# Fitting an antibody to a HipA N-terminal subdomain protein

How can one binding surface suit a patch where acids, bases and hydrocarbon side chains lie close together? Covering a charge costs it some of its water, and a side chain that complements one neighbor may repel the next. A bacterial HipA N-terminal subdomain 1 domain-containing protein poses this problem for an antibody Fv. All structures and outcomes here come from computation, and none has been measured.

Target: MKPLVAEVYYNEQLAGILRRSESQFSFRYTADYVSSSLPPISLTLPKREGAFVSPVLFSFFFGLLAEGVAKDIQCRELKIDEQDDMLRLVKTAYSETIGAVTIREIPAV

Starting design: VH: QVQLVQSGAEVKKPGASVKVSCKAFGYTFTRYIMHWVRQAPGQGLEWVGWIAPKKGVAKYAQKFQGRVTMTRDTSISTAYMELSRLRSDDTAVYYCARFNRGLDADGLDVWGQGTMVTVSS VL: DIQMTQSPSSVSASVGDRVTIACRASQDVAFLLNWYQQRPGKAPQLLIYAASSLLSGVPSRFSGSGSGTDFTLTINSLQPEDFATYYCQQDLNTPFTFGGGTKLEIK

Predicted structure:
């Protein structure tokens, strides 16, 4: 599975980096965000130093994805595999979502 | 060119303090955490700590807690590490290194040339 | 603290040989494992990040593998410039500890 890297923002503040590598996921808050008074992006991802790792996309980010008919339309229009949750995330969550979190892909060199 | 240039070698007596500087060139200093790593002669690498330059937040290995202070001056893109109450086993080369978390790297991708600190009576 | 153990501590090899270097973590670090090369008298250089990803400009004769607690650096067809000390490092949690190093010497 191709690597993907995304910046995760809370409002306009960079909160952390979401990475997919070797079919595994990691999320890490920036040191500035951990030290701030800003809330964690999710209760399941408390602010701490060190990475979170998972073999599947973290439930918070999965919850930002469209479901049902909207999912089918997005995947058809963007020509992406609906099973590739991370790719869907980076292609559809670049603008303000419900809540304060947005995602911005860091493109390959 | 991205590079880190450190201050020159220092000779100190036990009980003194040393402050090593690390000036960054060729990148946005405040976007990357700066790590400090030391290496005693003939020995391996030992992580000392890091500083997040934007707000100046630092974290230290427990072994150095209470003796090390990491600071920075963003106006001149320079990080500092100060180690106090020096003892002979603090003799080492001290490196600064930039932590890159991009698509093309996730690690200490640029290192300073090292600063030799010798602690002897 | 996560302890990182490298083996062997040193190895003698000839140009053209294949060498493997092992790194073991005291607890699961997933894929958050980096490899550095340090030539004599020089600062370390990042070779591999995320267990198996080569940094741009690193020769393809270097490869990394493993996940969890057991990791391997492999150098195929050694070149004269590869005689150096190699360090692994976990970057899951602070302190971001290094292995003790493996010195690769010319036979």
């Amino acid at each position: 599975m191709k690597p993907l890297v995304a910046e995760v923002y809370y409002n306009e503040q960079l909160a952390g980096i979401l990475r997919r590598s070797e079919s595994q996921f990691s999320f890490r808050y920036t040191a500035d965000y951990v030290s701030s008074s800003l809330p964690p992006i999710s209760l399941t991802l408390p602010k701490r130093e060190g990475a979170f790792v998972s073999p599947v996309l973290f439930s918070f980010f999965f919850g930002l994805l469209a479901e049902g008919v909207a999912k089918d339309i997005q995947c058809r229009e963007l020509k992406i595999d609906e099973q590739d949750d991370m790719l869907r995330l980076v292609k559809t969550a670049y603008s303000e979502t419900i809540g304060a979190v947005t995602i911005r892909e860091i493109p390959a060199v | 060119q991205v590079q880190l240039v450190q201050s020159g070698a220092e000779v100190k007596k036990p009980g003194a303090s040393v402050k090593v500087s690390c000036k960054a060139f060729g990148y946005t200093f405040t976007r990357y955490i700066m790590h400090w790593v030391r290496q005693a002669p003939g020995q391996g690498l030992e992580w000392v700590g890091w500083i997040a330059p934007k707000k100046g937040v630092a974290k230290y290995a427990q072994k150095f807690q209470g003796r090390v202070t990491m600071t920075r001056d963003t106006s001149i893109s320079t990080a500092y590490m100060e180690l106090s109450r020096l003892r002979s086993d603090d003799t080492a080369v001290y490196y600064c290194a930039r932590f890159n978390r991009g698509l093309d790297a996730d690690g200490l991708d640029v290192w300073g040339q090292g600063t030799m600190v010798t602690v002897s009576s | 603290d996560i302890q990182m153990t490298q083996s062997p501590s040193s190895v003698s090899a000839s140009v053209g040989d294949r060498v493997t270097i092992a790194c073991r973590a005291s607890q699961d670090v997933a894929f958050l494992l980096n490899w550095y090369q340090q030539r004599p008298g020089k600062a370390p250089q990042l070779l591999i990040y995320a267990a198996s990803s080569l940094l741009s400009g690193v020769p393809s004769r270097f490869s990394g593998s493993g996940s969890g607690t057991d990791f391997t650096l492999t150098i195929n067809s050694l070149q004269p410039e590869d005689f150096a000390t190699y360090y692994c490092q976990q970057d899951l949690n602070t302190p971001f500890t290094f292995g003790g190093g493996t010195k690769l010497e010319i036979k």

HC and LC mark the antibody's heavy and light chains, and residues without a prefix belong to the target. Numbering is sequential along each chain. Each mutant is built on and compared with the best design so far, called the working design.

## The edges: CDR-H1 and CDR-L2

HC R31H replaces an arginine that forms a salt bridge with E7. The mutation is predicted to be harmless but no improvement, so arginine stays. Histidine makes no lasting contact, which suggests that this bridge contributes little.

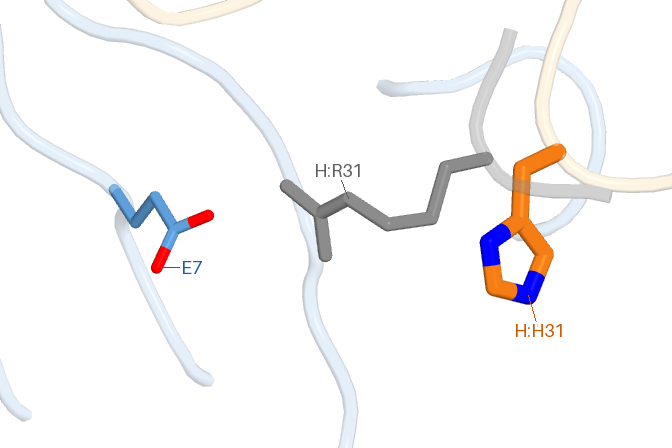
HC R31H is shown near E7, with the old side chain gray, the new one orange and target residues blue. The close-ups each come from a single predicted structure, whose polar contacts are dashed; the text goes by what most predictions agree on, which may be fewer bonds.

LC A50K lengthens an alanine that grazes S21. The mutant ranks lower and is set aside. It cannot be placed reliably on the target, though a plausible difficulty is fitting a long cation near R19.

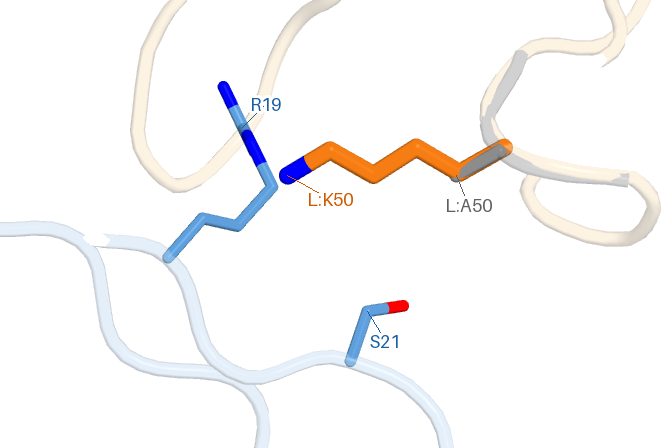
LC A50K is overlaid on the earlier pose beside R19 and S21.

## CDR-H3 and the surface around R19

HC D106L removes an aspartate that lies against R19 and pairs with its charge. The mutation is expected to enhance affinity and enters the working design. Leucine still rests on R19, LC F31 now joins it there, and LC S67 gains a hydrogen bond to Q24. Nonpolar contact with the arginine's stem may be worth more than a salt bridge that requires dehydrating a carboxylate.

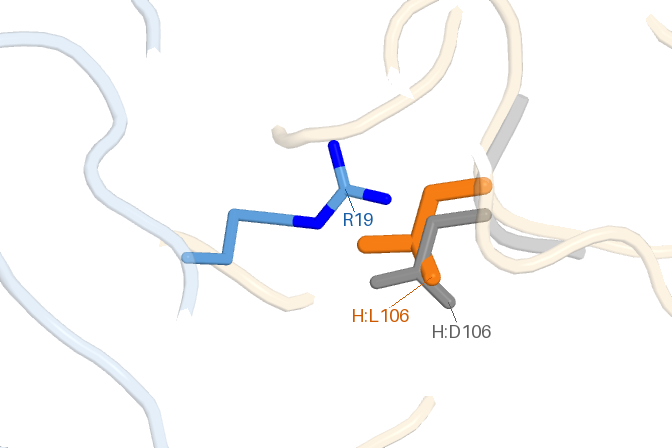
HC D106L is shown beside R19.

HC L103Y and HC L106F make two leucines aromatic, the first touching P3, L4, V5 and A108, the second R19. The result is a large predicted loss, and both leucines stay. No dependable pose emerges. The rings may be too bulky, but their effects cannot be separated.

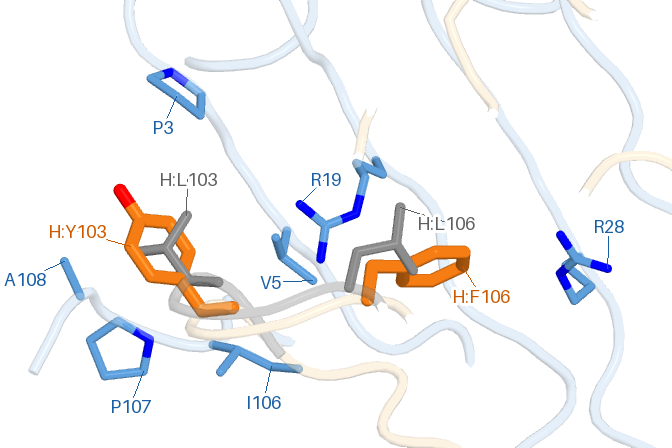
HC L103Y and HC L106F appear among P3, V5, R19, R28, I106, P107 and A108.

HC L106I moves the branch point of the side chain against R19, while LC A50L enlarges the alanine near S21. This mutant scores far below the working design and is dropped. Its placement is uncertain, and either change of shape could disturb the fit.

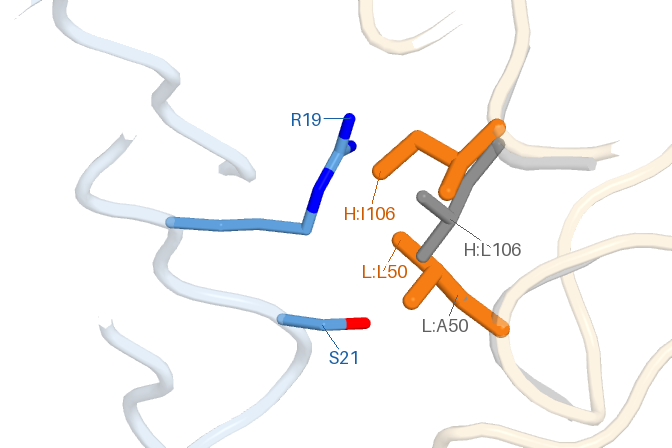
HC L106I and LC A50L are overlaid on the earlier pose near R19 and S21.

## CDR-H2 and the light-chain contacts

HC A52N alters an alanine lightly touching the helical residues A31 and D32. It is predicted to be very harmful, so alanine remains. With no trustworthy pose, crowding of the larger amide against the helix is only a conjecture.

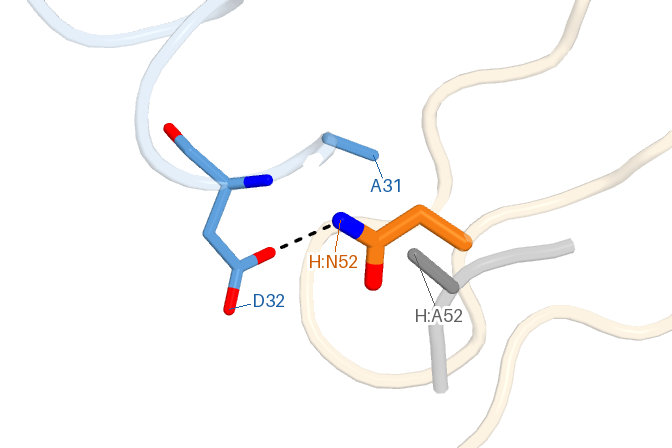
HC A52N is shown facing A31 and D32.

LC D91G removes an aspartate with a salt bridge and a backbone hydrogen bond to R28, and LC T94A trims a threonine that brushes E49. The pair ranks far lower and is discarded. The binding geometry is unresolved. Lost charge pairing and a more flexible CDR-L3 are possible causes, although the threonine may matter too.

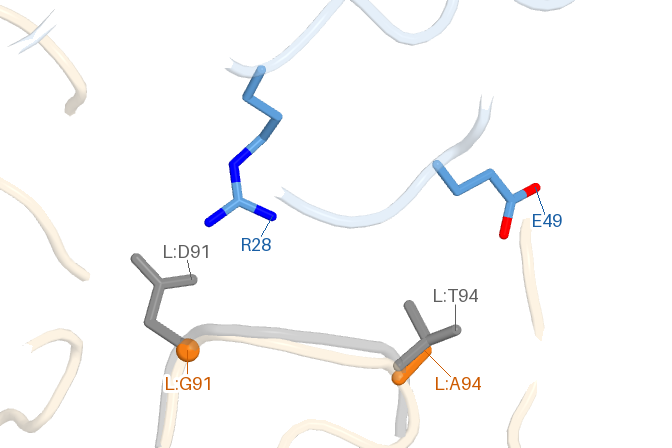
LC D91G and LC T94A are overlaid on the earlier pose with R28 and E49.

HC K54L and HC K59R replace two lysines, one just reaching D32 and the other lying against E49 in a salt bridge. Together they give a predicted gain, and both are carried forward. The new residues make the same contacts as the old, so the contacts do not explain the gain, and neither mutation can take sole credit.

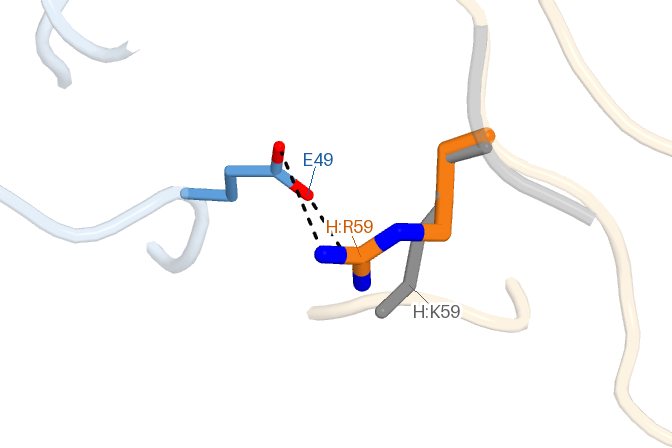
HC K59R is shown beside E49.

HC R59Q neutralizes that partner of E49, while LC F31Y adds a hydroxyl to a ring nestled among R19, S21, Q24, F25 and S26. The combination is expected to reduce affinity sharply and is not kept. No clear pose is found. The missing charge, a poorly accommodated hydroxyl or both could be responsible.

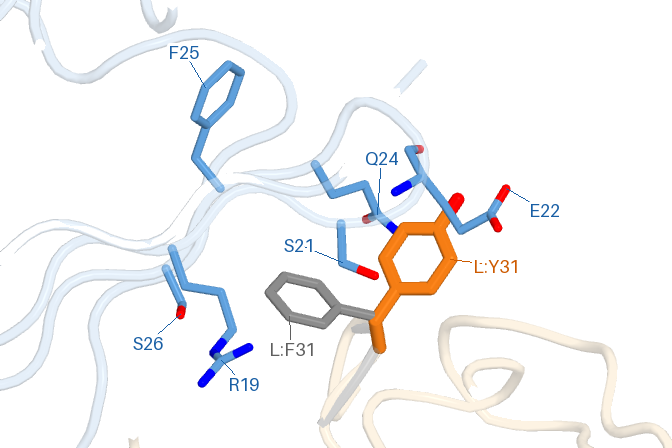
LC F31Y is overlaid on the earlier pose among R19, S21, E22, Q24, F25 and S26.

## The target's strands and neighboring helix

HC R101E reverses the charge of a residue that touches I17 and makes a backbone hydrogen bond to R19. The mutant scores far above the working design and replaces it. Glutamate preserves both contacts and adds a salt bridge to R28. Since HC R101 sits close to R28 in the starting model, the mutation probably turns repulsion into attraction.

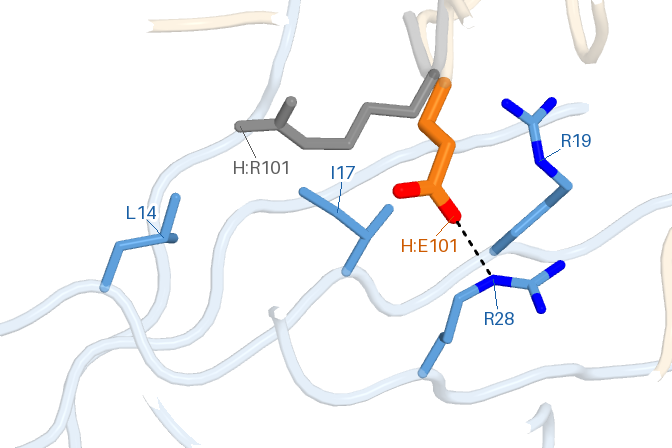
HC R101E is shown with L14, I17, R19 and R28.

LC F31R exchanges the ring lying across R19, S21 and Q24 through S26 for a flexible cation. It ranks lower, and phenylalanine stays. Arginine contacts E22 and Q24, with a backbone hydrogen bond to the latter, while HC D104 loses its hydrogen bond to the V109 backbone. These polar contacts apparently cannot replace the ring's broad coverage.

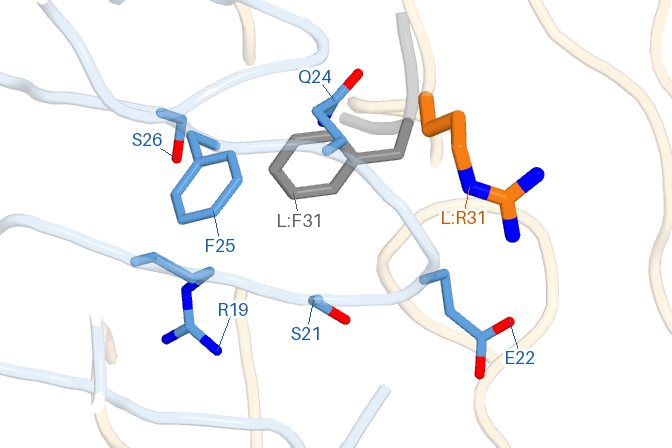
LC F31R appears among R19, S21, E22, Q24, F25 and S26.

HC V57T changes a valine at the fringe of A31, D32 and S35. The mutant ranks about level, and valine is retained. Threonine only skims D32 and S35, so a similarly shaped polar group probably matters little at such a loose contact.

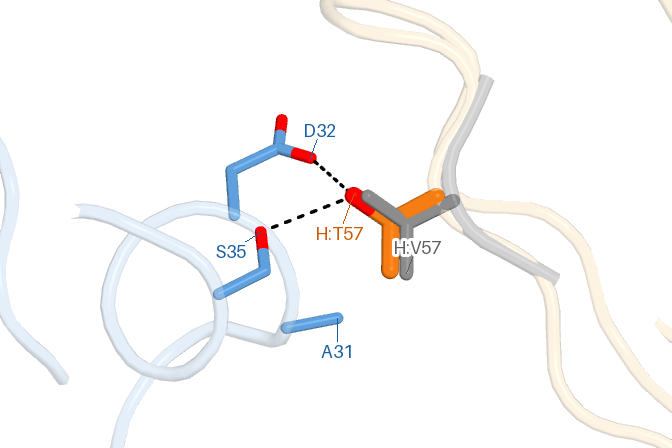
HC V57T is shown near A31, D32 and S35.

HC L106I and LC F31M alter two side chains that meet R19, the ring also covering S21 and Q24 through S26. The predicted loss is large, and neither is adopted. Isoleucine still lies on R19, but methionine merely grazes Q24. The contact of HC L103 with L4 and the bond from HC D104 to V109 also disappear. Losing the ring is a likely contributor, though this pair cannot establish it.

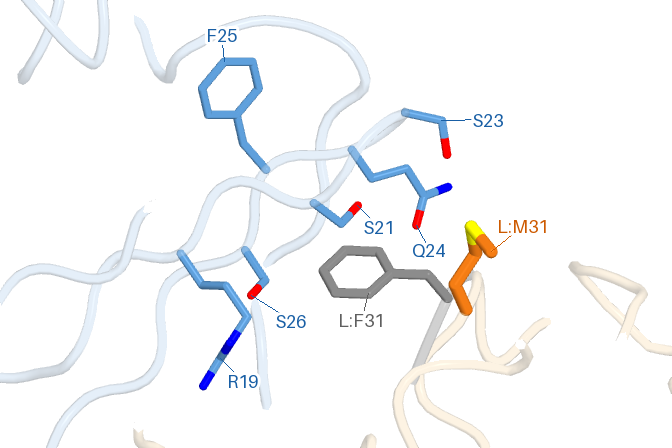
LC F31M appears among R19, S21, S23, Q24, F25 and S26.

HC L106I, at the R19 contact, is next paired with LC F96I, which removes a ring lightly touching R28. The mutant ranks lower and is set aside. HC I106 only brushes R19 and R28, and LC I96 has no stable contact. R28 gains packing from HC E101 and a salt bridge from LC D91, but the hydrogen bonds from HC E101 to R19 and HC D104 to V109 vanish, as does the contact of HC L103 with L4. CDR-H3 seems less well seated, through either mutation or both.

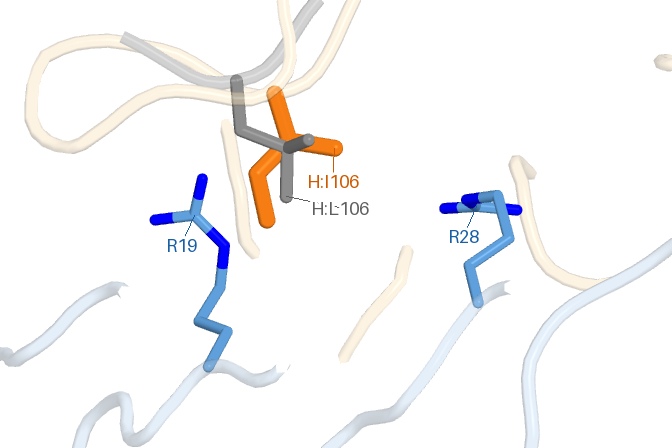
HC L106I is shown beside R19 and R28.

## The target's C-terminal tail and A51 loop

HC D104V replaces the aspartate bonded to the V109 backbone. It is predicted to be harmless, with no gain, and the working design stands. Valine just reaches A108, and HC E101 loses its backbone hydrogen bond to R19. Neither bond appears essential, which cautions against blaming earlier losses on them alone.

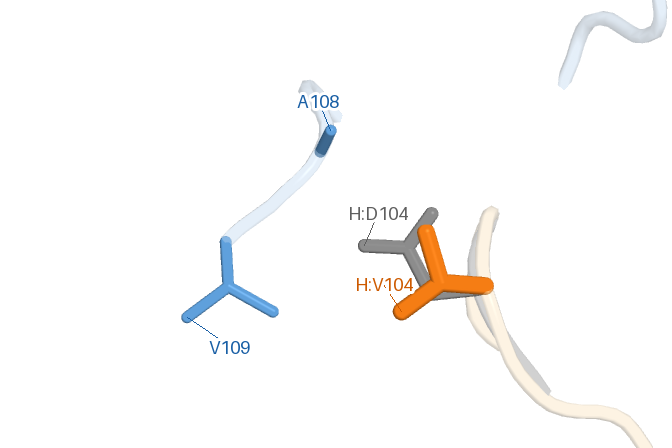
HC D104V is shown near A108 and V109.

LC L92D puts an acid in place of a leucine that rests against A51 and makes backbone hydrogen bonds with R28 and A51. The mutation is expected to reduce affinity greatly, so leucine stays. Both hydrogen bonds survive, but the packing against A51 is gone. LC F31 trades R19 for V53, LC N93 and LC T94 gain hydrogen bonds to the G50 backbone and E49 respectively, and HC D104 releases V109. The new bonds probably cannot repay the cost of placing a charge at a nonpolar contact.

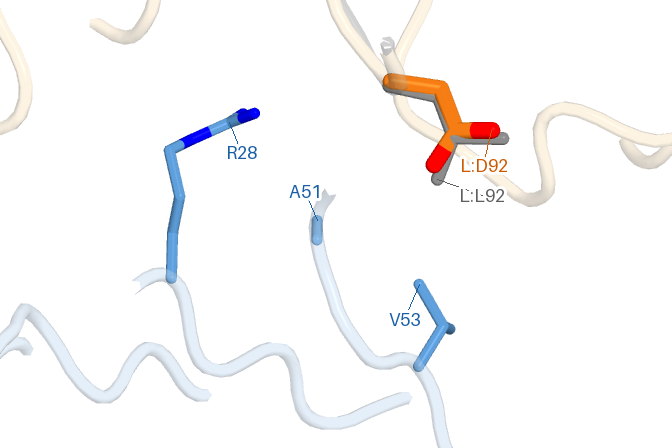
LC L92D is shown with R28, A51 and V53.

## The whole interface

The best design carries HC K54L, HC K59R, HC R101E and HC D106L, and it ranks far higher than the start.

Final design: VH: QVQLVQSGAEVKKPGASVKVSCKAFGYTFTRYIMHWVRQAPGQGLEWVGWIAPLKGVARYAQKFQGRVTMTRDTSISTAYMELSRLRSDDTAVYYCARFNEGLDALGLDVWGQGTMVTVSS VL: DIQMTQSPSSVSASVGDRVTIACRASQDVAFLLNWYQQRPGKAPQLLIYAASSLLSGVPSRFSGSGSGTDFTLTINSLQPEDFATYYCQQDLNTPFTFGGGTKLEIK

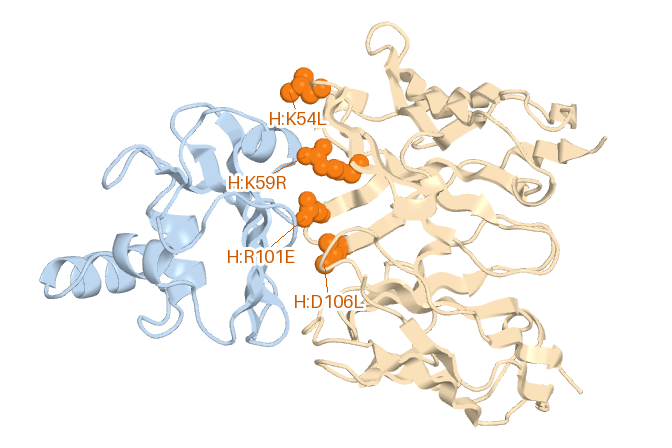
The final complex shows the target in pale blue and the binder in pale orange, with side chains that differ from the start as orange spheres.

The predictions favor different partners for two of the target's arginines: an acid at HC position 101 for R28, and leucine at HC position 106 against R19. They favor keeping the LC F31 ring across the strand surface and the nonpolar LC L92 against A51. Paired mutations give weaker support for HC L103 between the target's terminal segments, a cation at HC position 59 facing E49, and LC D91 near R28.

HC positions 31, 57 and 104 each tolerate the substitution tried. By the same predictions, a binder should avoid a cation facing R28, charged replacements for LC F31 or LC L92, and larger residues at HC A52 or LC A50. Reshaping HC L106 also calls for caution, since every paired mutant that does so ranks lower.